The target is a DUF1330 domain-containing protein. The site considered here combines a helical surface, part of a strand and neighbouring loops, and the binder is a nanobody (VHH) of 119 residues.

Target sequence: MSKGYWVVAYRSISDPAKSAAYVKLAVPVVEKAKGRFLTLGGQVVAHEAGVAERTVVIEFDSFELAVATHDSEDYQKALTVLGDGADRDFRIVEGAD

Starting nanobody: EVQLVESGGGVVQPGRSLRLSCAASGFISFILISSWVRQAPGKGLEWIGDIFGPADISYNPSLKSLVTISRDDSTNTLYLQMNSLRAEDTAIYYCAKLVLVNGKFKELWGKGTLVTVSS

Predicted structure:
Amino acid sequence: MSKGYWVVAYRSISDPAKSAAYVKLAVPVVEKAKGRFLTLGGQVVAHEAGVAERTVVIEFDSFELAVATHDSEDYQKALTVLGDGADRDFRIVEGAD
Amino acid sequence: EVQLVESGGGVVQPGRSLRLSCAASGFISFILISSWVRQAPGKGLEWIGDIFGPADISYNPSLKSLVTISRDDSTNTLYLQMNSLRAEDTAIYYCAKLVLVNGKFKELWGKGTLVTVSS
């Protein structure tokens, strides 16, 4: 079964308080789905159209689980808290395995 | 159980600087976010800033020029440097952390340290 990945590349954080509140709600959802943070607040180097902003990569046991976690009621509530506080390129991608 | 303990509060004169510390009393295997929050008399909680992961720091824009957040990873100590203190900076200052303890994420809060800015 191929892994699933959240690749969340931020373009900007216009409301850091909303972003922080979102993280506090989102982390338990990721934990419940047994997601694993592969990157978290580390250095970012950008090329081409990339933006050197927060970039979070989370691994899930399957692509289906990664999609279901995003679509879950509790994650959608966290997104409501985030609102327009950040502009993100959010991709869910199937692993090569 | 793991507790957060703030220190460094006290009475200071306007215009002075103060550094607050926040230390954990036990083992924490992973710290996701570390935060400073304050509550002035008669007011709600005001977010000061946080560290996401090891180095990604964000500040409340209204306080950005007055404060610096840092962390010593070897001791799990979080710092808040405050400069040019004003009377309106009088508050109880709390640290909070979202951490992994015994396989579960928990939100930990300290009991706070009082800072009084007064002549």

On the target, the helical surface presents P16, A17, A20, V23, K24, V27, P28 and E31, the strand supplies F37, and the loops add L40 to Q43 and R54. Numbering runs sequentially along each chain and follows no antibody scheme. Every variant carries one swap in the nanobody and is compared with the parent sequence, the best design up to that point. Structures and outcomes alike come from computational prediction, not from an assay.

The first swap, D56->S, falls in CDR2, where the aspartate rests against target G41 and R54 and forms a salt bridge with the arginine. The variant scores below the parent sequence. Serine keeps only a hydrogen bond to R54, probably a poor substitute for a pair of opposite charges.

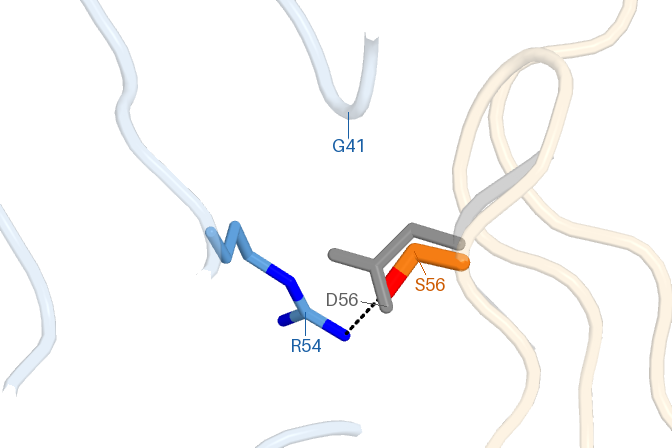
D56->S, with the old side chain in gray, the new one in orange and target G41 and R54 in blue. Dashes in these pictures mark polar contacts in a single prediction; a bond that most other predictions lack is treated as absent in the text.

In CDR3, E107->D shortens a glutamate that lies along target K24 and pairs with its charge. Predicted affinity is essentially unchanged, so the parent sequence stays. Aspartate preserves both the packing and the salt bridge, suggesting that the flexible lysine accommodates either length.

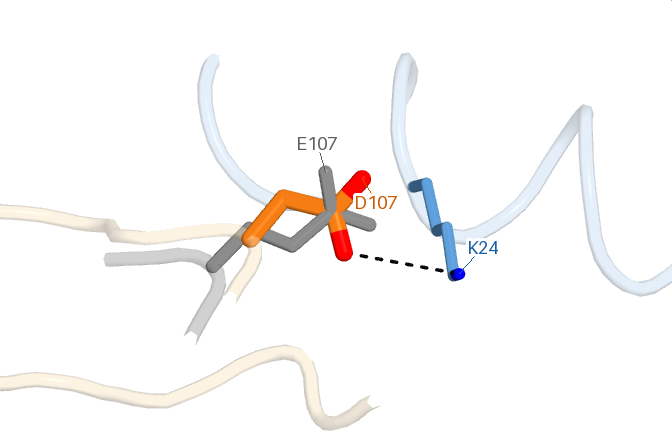
E107->D beside target K24.

F105->K replaces a CDR3 phenylalanine that contacts target V27 and E31 and makes a backbone hydrogen bond to the latter. This variant ranks far worse, and no reliable binding arrangement is predicted. Placing a charge where a ring covered the nonpolar valine is a plausible cause.

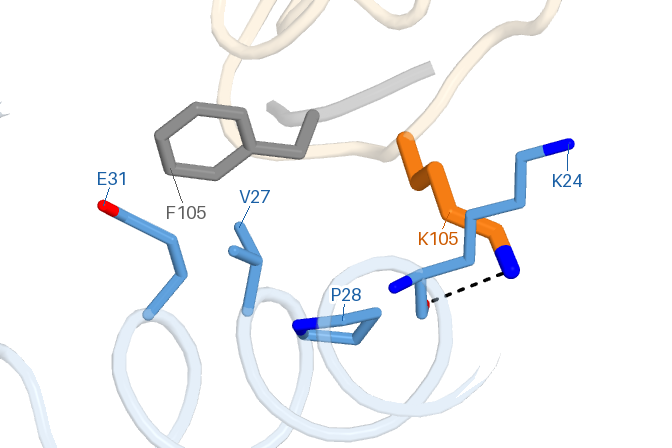
F105->K with target K24, V27, P28 and E31.

E107->W exchanges the acidic partner of target K24 for a large aromatic residue. The modelled interaction gets weaker. Tryptophan still leans on the lysine but cannot form the salt bridge, so charge appears more useful here than bulk.

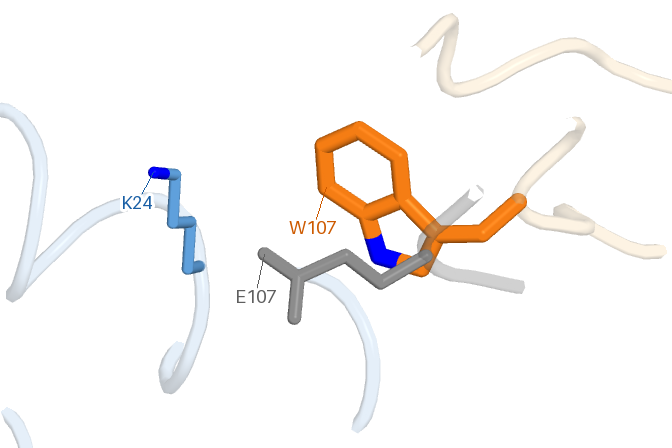
E107->W next to target K24.

F52->Y adds a hydroxyl to a CDR2 ring that touches target V23, L40, G41, R54 and V56. The variant underperforms in silico. Tyrosine loses G41 and V56, and the nanobody's D56 also stops packing against target G41. The polar tip may be hard to fit into this largely nonpolar spot without shifting the loop.

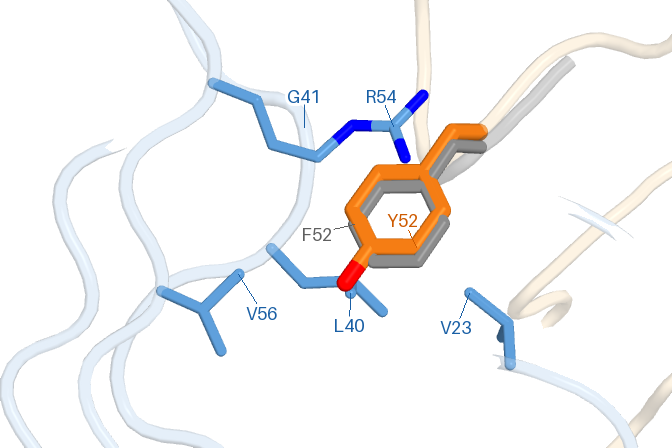
F52->Y among target V23, L40, G41, R54 and V56.

K104->H alters a CDR3 lysine that only grazes target E31. The variant ranks level with the parent sequence and is not retained. Histidine forms a hydrogen bond to E31, while nanobody W47 gains target A20 and nanobody F105 gains target F37. The contacts do not explain why these additions bring no benefit.

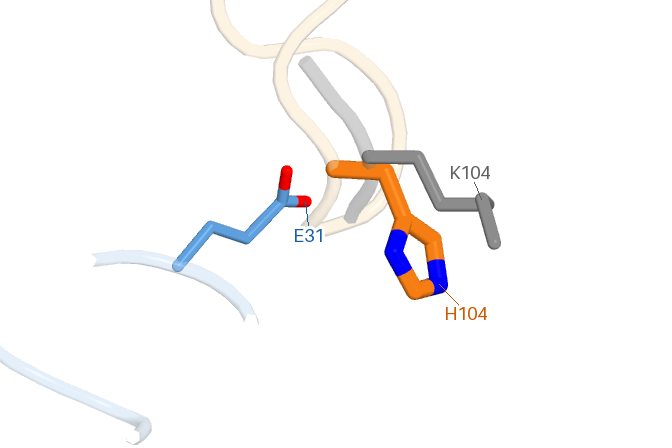
K104->H near target E31.

With P54->N, CDR2 exchanges a proline that sits against target G41 for asparagine. The result scores far below the parent sequence, and the nanobody cannot be placed with confidence. Proline restricts backbone motion, so it may hold CDR2 in a shape that matches the target loop.

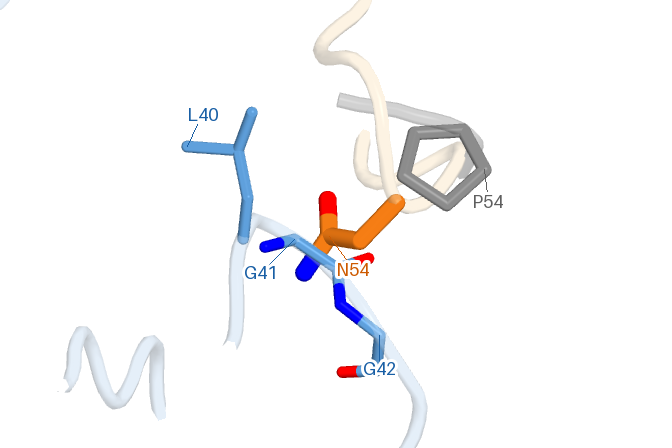
P54->N, overlaid on the parent's pose, with target L40, G41 and G42.

F105->Y puts a hydroxyl on the ring that meets target V27 and E31. The modelled interaction is about as strong as before, and the parent sequence stands. Tyrosine packs against both residues, although the backbone hydrogen bond to E31 is gone. Set beside the lysine variant, this suggests that the ring matters more than that bond.

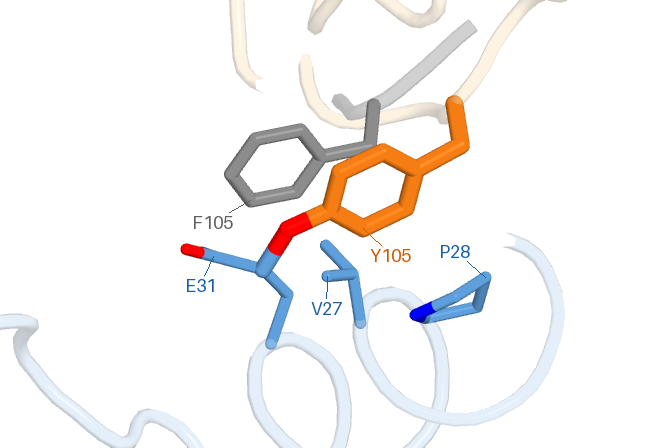
F105->Y with target V27, P28 and E31.

F52->S puts a small polar residue in place of the ring contacting target V23, L40, G41, R54 and V56. Predicted affinity decreases sharply, with no dependable model of the complex. Serine presumably offers too little nonpolar surface to cover the target's valines and leucine.

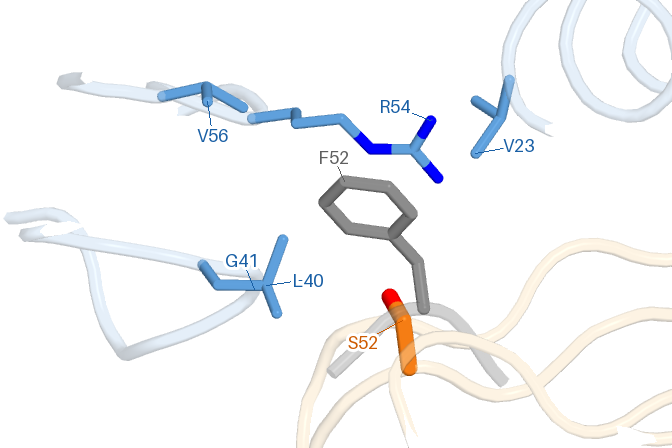
F52->S, overlaid on the parent's pose, with target V23, L40, G41, R54 and V56.

K104->P introduces a rigid residue where the lysine brushes target E31. The ranking hardly moves, and the swap is left aside. Proline makes equally marginal contact, consistent with a position whose side chain contributes little to the interface.

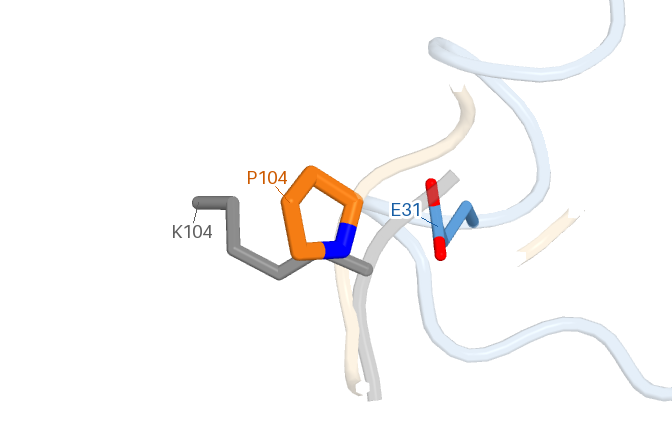
K104->P near target E31.

L98->F enlarges a CDR3 leucine that rests on target V27. The variant outperforms the parent sequence in silico and takes its place. Phenylalanine keeps V27 and reaches target K24, which the nanobody's I33 now touches as well. Lysine has a long hydrocarbon stem beneath its charge, and the broader ring probably makes use of that surface.

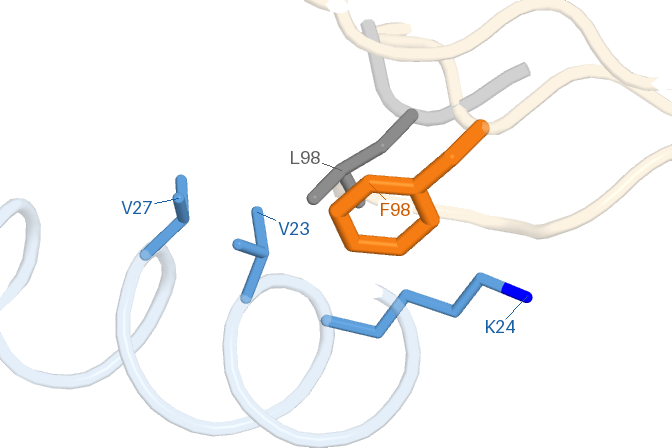
L98->F against target V23, K24 and V27.

On this background, F52->I substitutes a branched aliphatic chain for the ring, which now contacts target V23, L40, G41 and R54. Predicted affinity increases, and the swap is carried forward. Isoleucine touches only V23 and L40. Elsewhere, nanobody F105 gains target P28, while nanobody F30 and L32 lose target L40, and E107 keeps its salt bridge to target K24 without the packing. These mostly lost contacts do not account for the gain, though a compact hydrophobic residue may fit more easily than either ring while providing the cover that serine lacks.

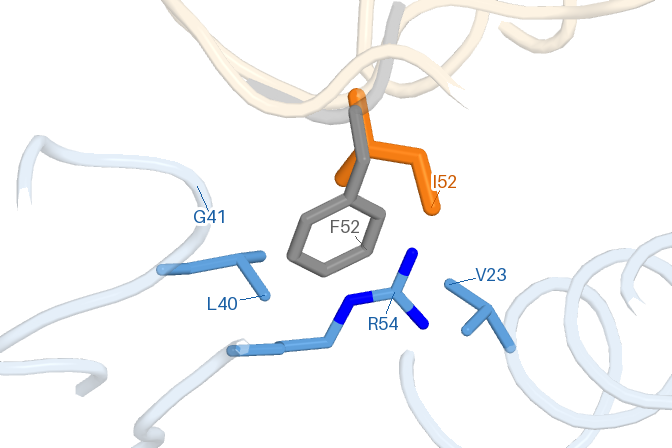
F52->I among target V23, L40, G41 and R54.

D56->T changes an aspartate that, in the current parent sequence, packs against target G41 and R54, shares a backbone hydrogen bond with the glycine and forms a salt bridge with the arginine. The variant ranks far worse and yields no trustworthy placement. As with serine, loss of the negative charge is a likely cause, and threonine's branching may also disturb the backbone pairing.

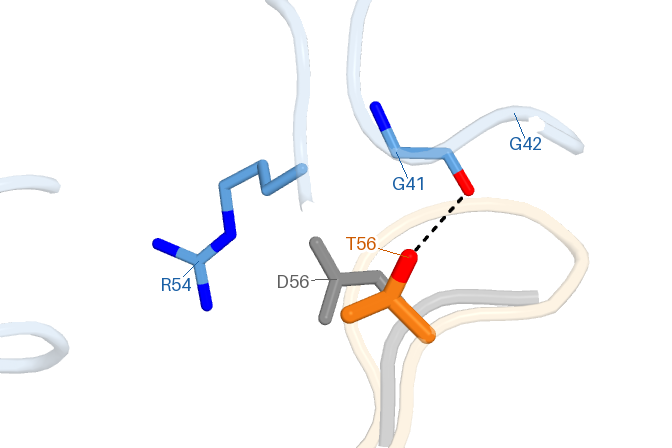
D56->T with target G41, G42 and R54.

E107->D returns in a setting where the glutamate meets target K24 through the salt bridge alone. The two sequences score alike, so glutamate remains. Aspartate again makes the bridge, supporting the idea that charge counts for more than length.

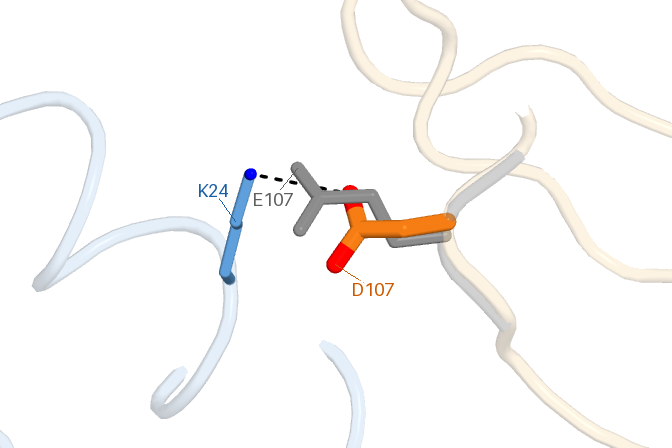
E107->D and target K24.

In CDR1, L32->W replaces a leucine lying against target V23 and V27. The modelled interaction gets stronger, making this the new parent sequence. Tryptophan gives up V23 but spans target V27, E31, F37 and L40. Nanobody F30, I33 and F98 pick up target L40, A20 and V27, respectively, while I52 leaves target V23. The wide indole ring probably helps by covering helix, strand and loop at once.

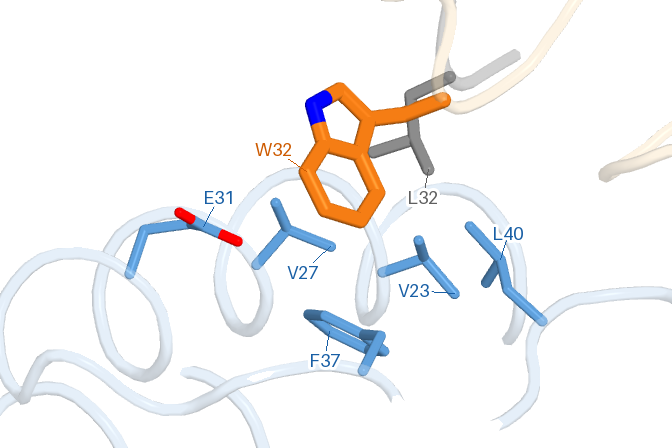
L32->W with target V23, V27, E31, F37 and L40.

D50->I changes a CDR2 aspartate that scarcely reaches target P16 and A20. This variant scores above the parent sequence and is adopted. Isoleucine settles against target P16, A17 and A20, a nonpolar patch likely to suit it better than a carboxylate, which is costly to remove from water. Nanobody W47 gains target A17 and A55 gains target G42, whereas nanobody F30 and D56 lose their packing against target L40 and R54, respectively.

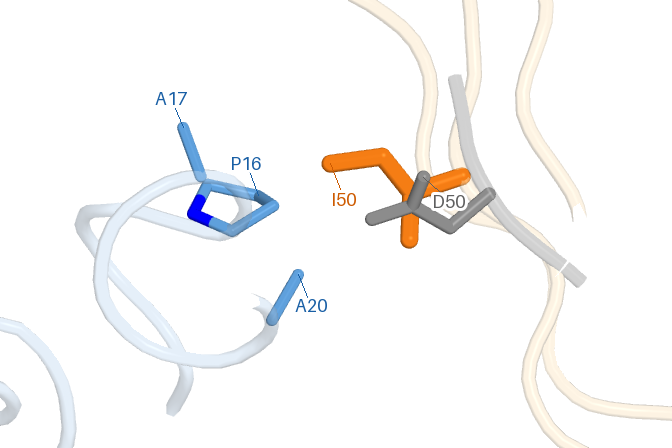
D50->I beside target P16, A17 and A20.

F98->Y adds a hydroxyl to the ring that now lies against target K24 and P28. Predicted affinity decreases steeply. Tyrosine contacts K24 and hydrogen-bonds to it, but loses P28. Although nanobody I52 regains target V23, W32 loses target V27 and E31, and I33 loses target A20. Accommodating the hydroxyl seems to unsettle more packing than the new bond can repay.

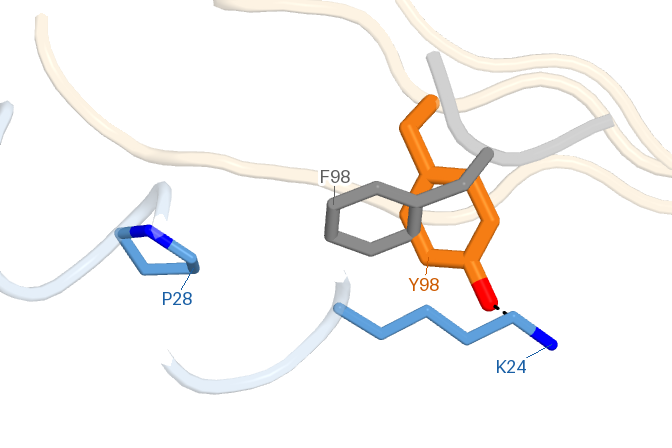
F98->Y with target K24 and P28.

F98->E places an acid at the same position, where the phenylalanine covers target K24 and P28. The variant underperforms by a wide margin in silico. Despite its complementary charge, glutamate makes almost no contact with K24. Nanobody I33 loses target A20 and I50 loses target P16 and A17, while nanobody W47, I52 and P61 gain target A20, V23 and P16, respectively. This position apparently needs to meet the lysine through nonpolar packing.

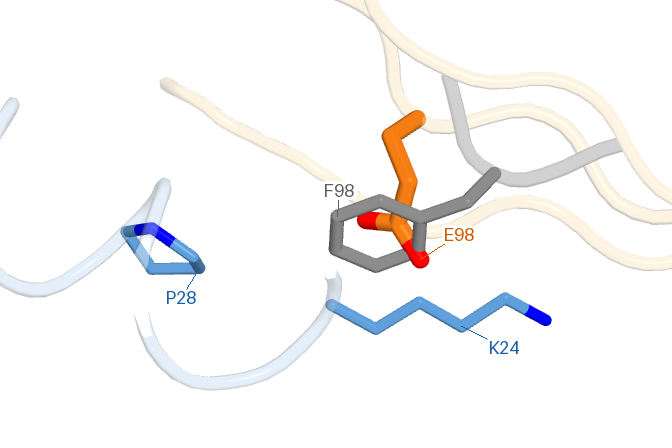
F98->E with target K24 and P28.

The best design overall combines L98->F, F52->I, L32->W and D50->I. It ranks far better than the starting nanobody, and its interface is predicted with confidence.

Final nanobody: EVQLVESGGGVVQPGRSLRLSCAASGFISFIWISSWVRQAPGKGLEWIGIIIGPADISYNPSLKSLVTISRDDSTNTLYLQMNSLRAEDTAIYYCAKFVLVNGKFKELWGKGTLVTVSS

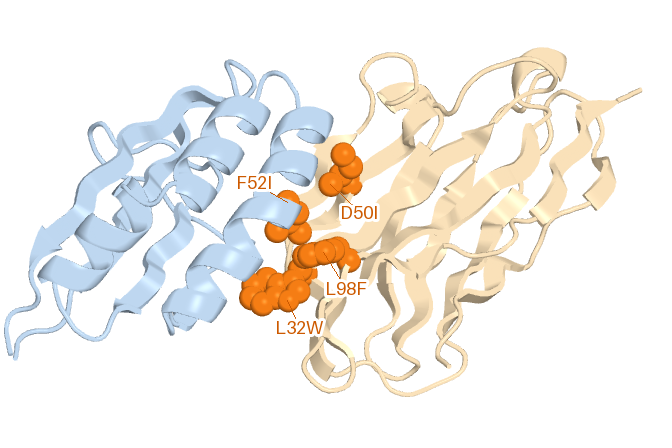
The final complex, with the target in pale blue, the nanobody in pale orange and side chains that differ from the start as orange spheres.

Against this target, the predictions favor broad nonpolar coverage supported by two salt bridges. On the nanobody, that means tryptophan at position 32 to span target V27, E31, F37 and L40, isoleucine at 50 beside framework W47 on the patch around target P16 and A17, and a compact hydrophobic residue at 52 against target L40. In CDR3 they favor phenylalanine at 98, over target K24 and P28, and an aromatic ring at 105, over target V27. The charge pairs call for aspartate at 56, facing target R54, and either acid at 107, facing target K24. Proline is preferred at nanobody position 54, where CDR2 runs along target G41 and G42, while 104 tolerates quite different residues. The changes to avoid, by the same predictions, are neutralizing 56 or 107, exchanging that proline for asparagine, placing lysine at 105, and introducing polar groups at 52 or 98, even the single hydroxyl of a tyrosine.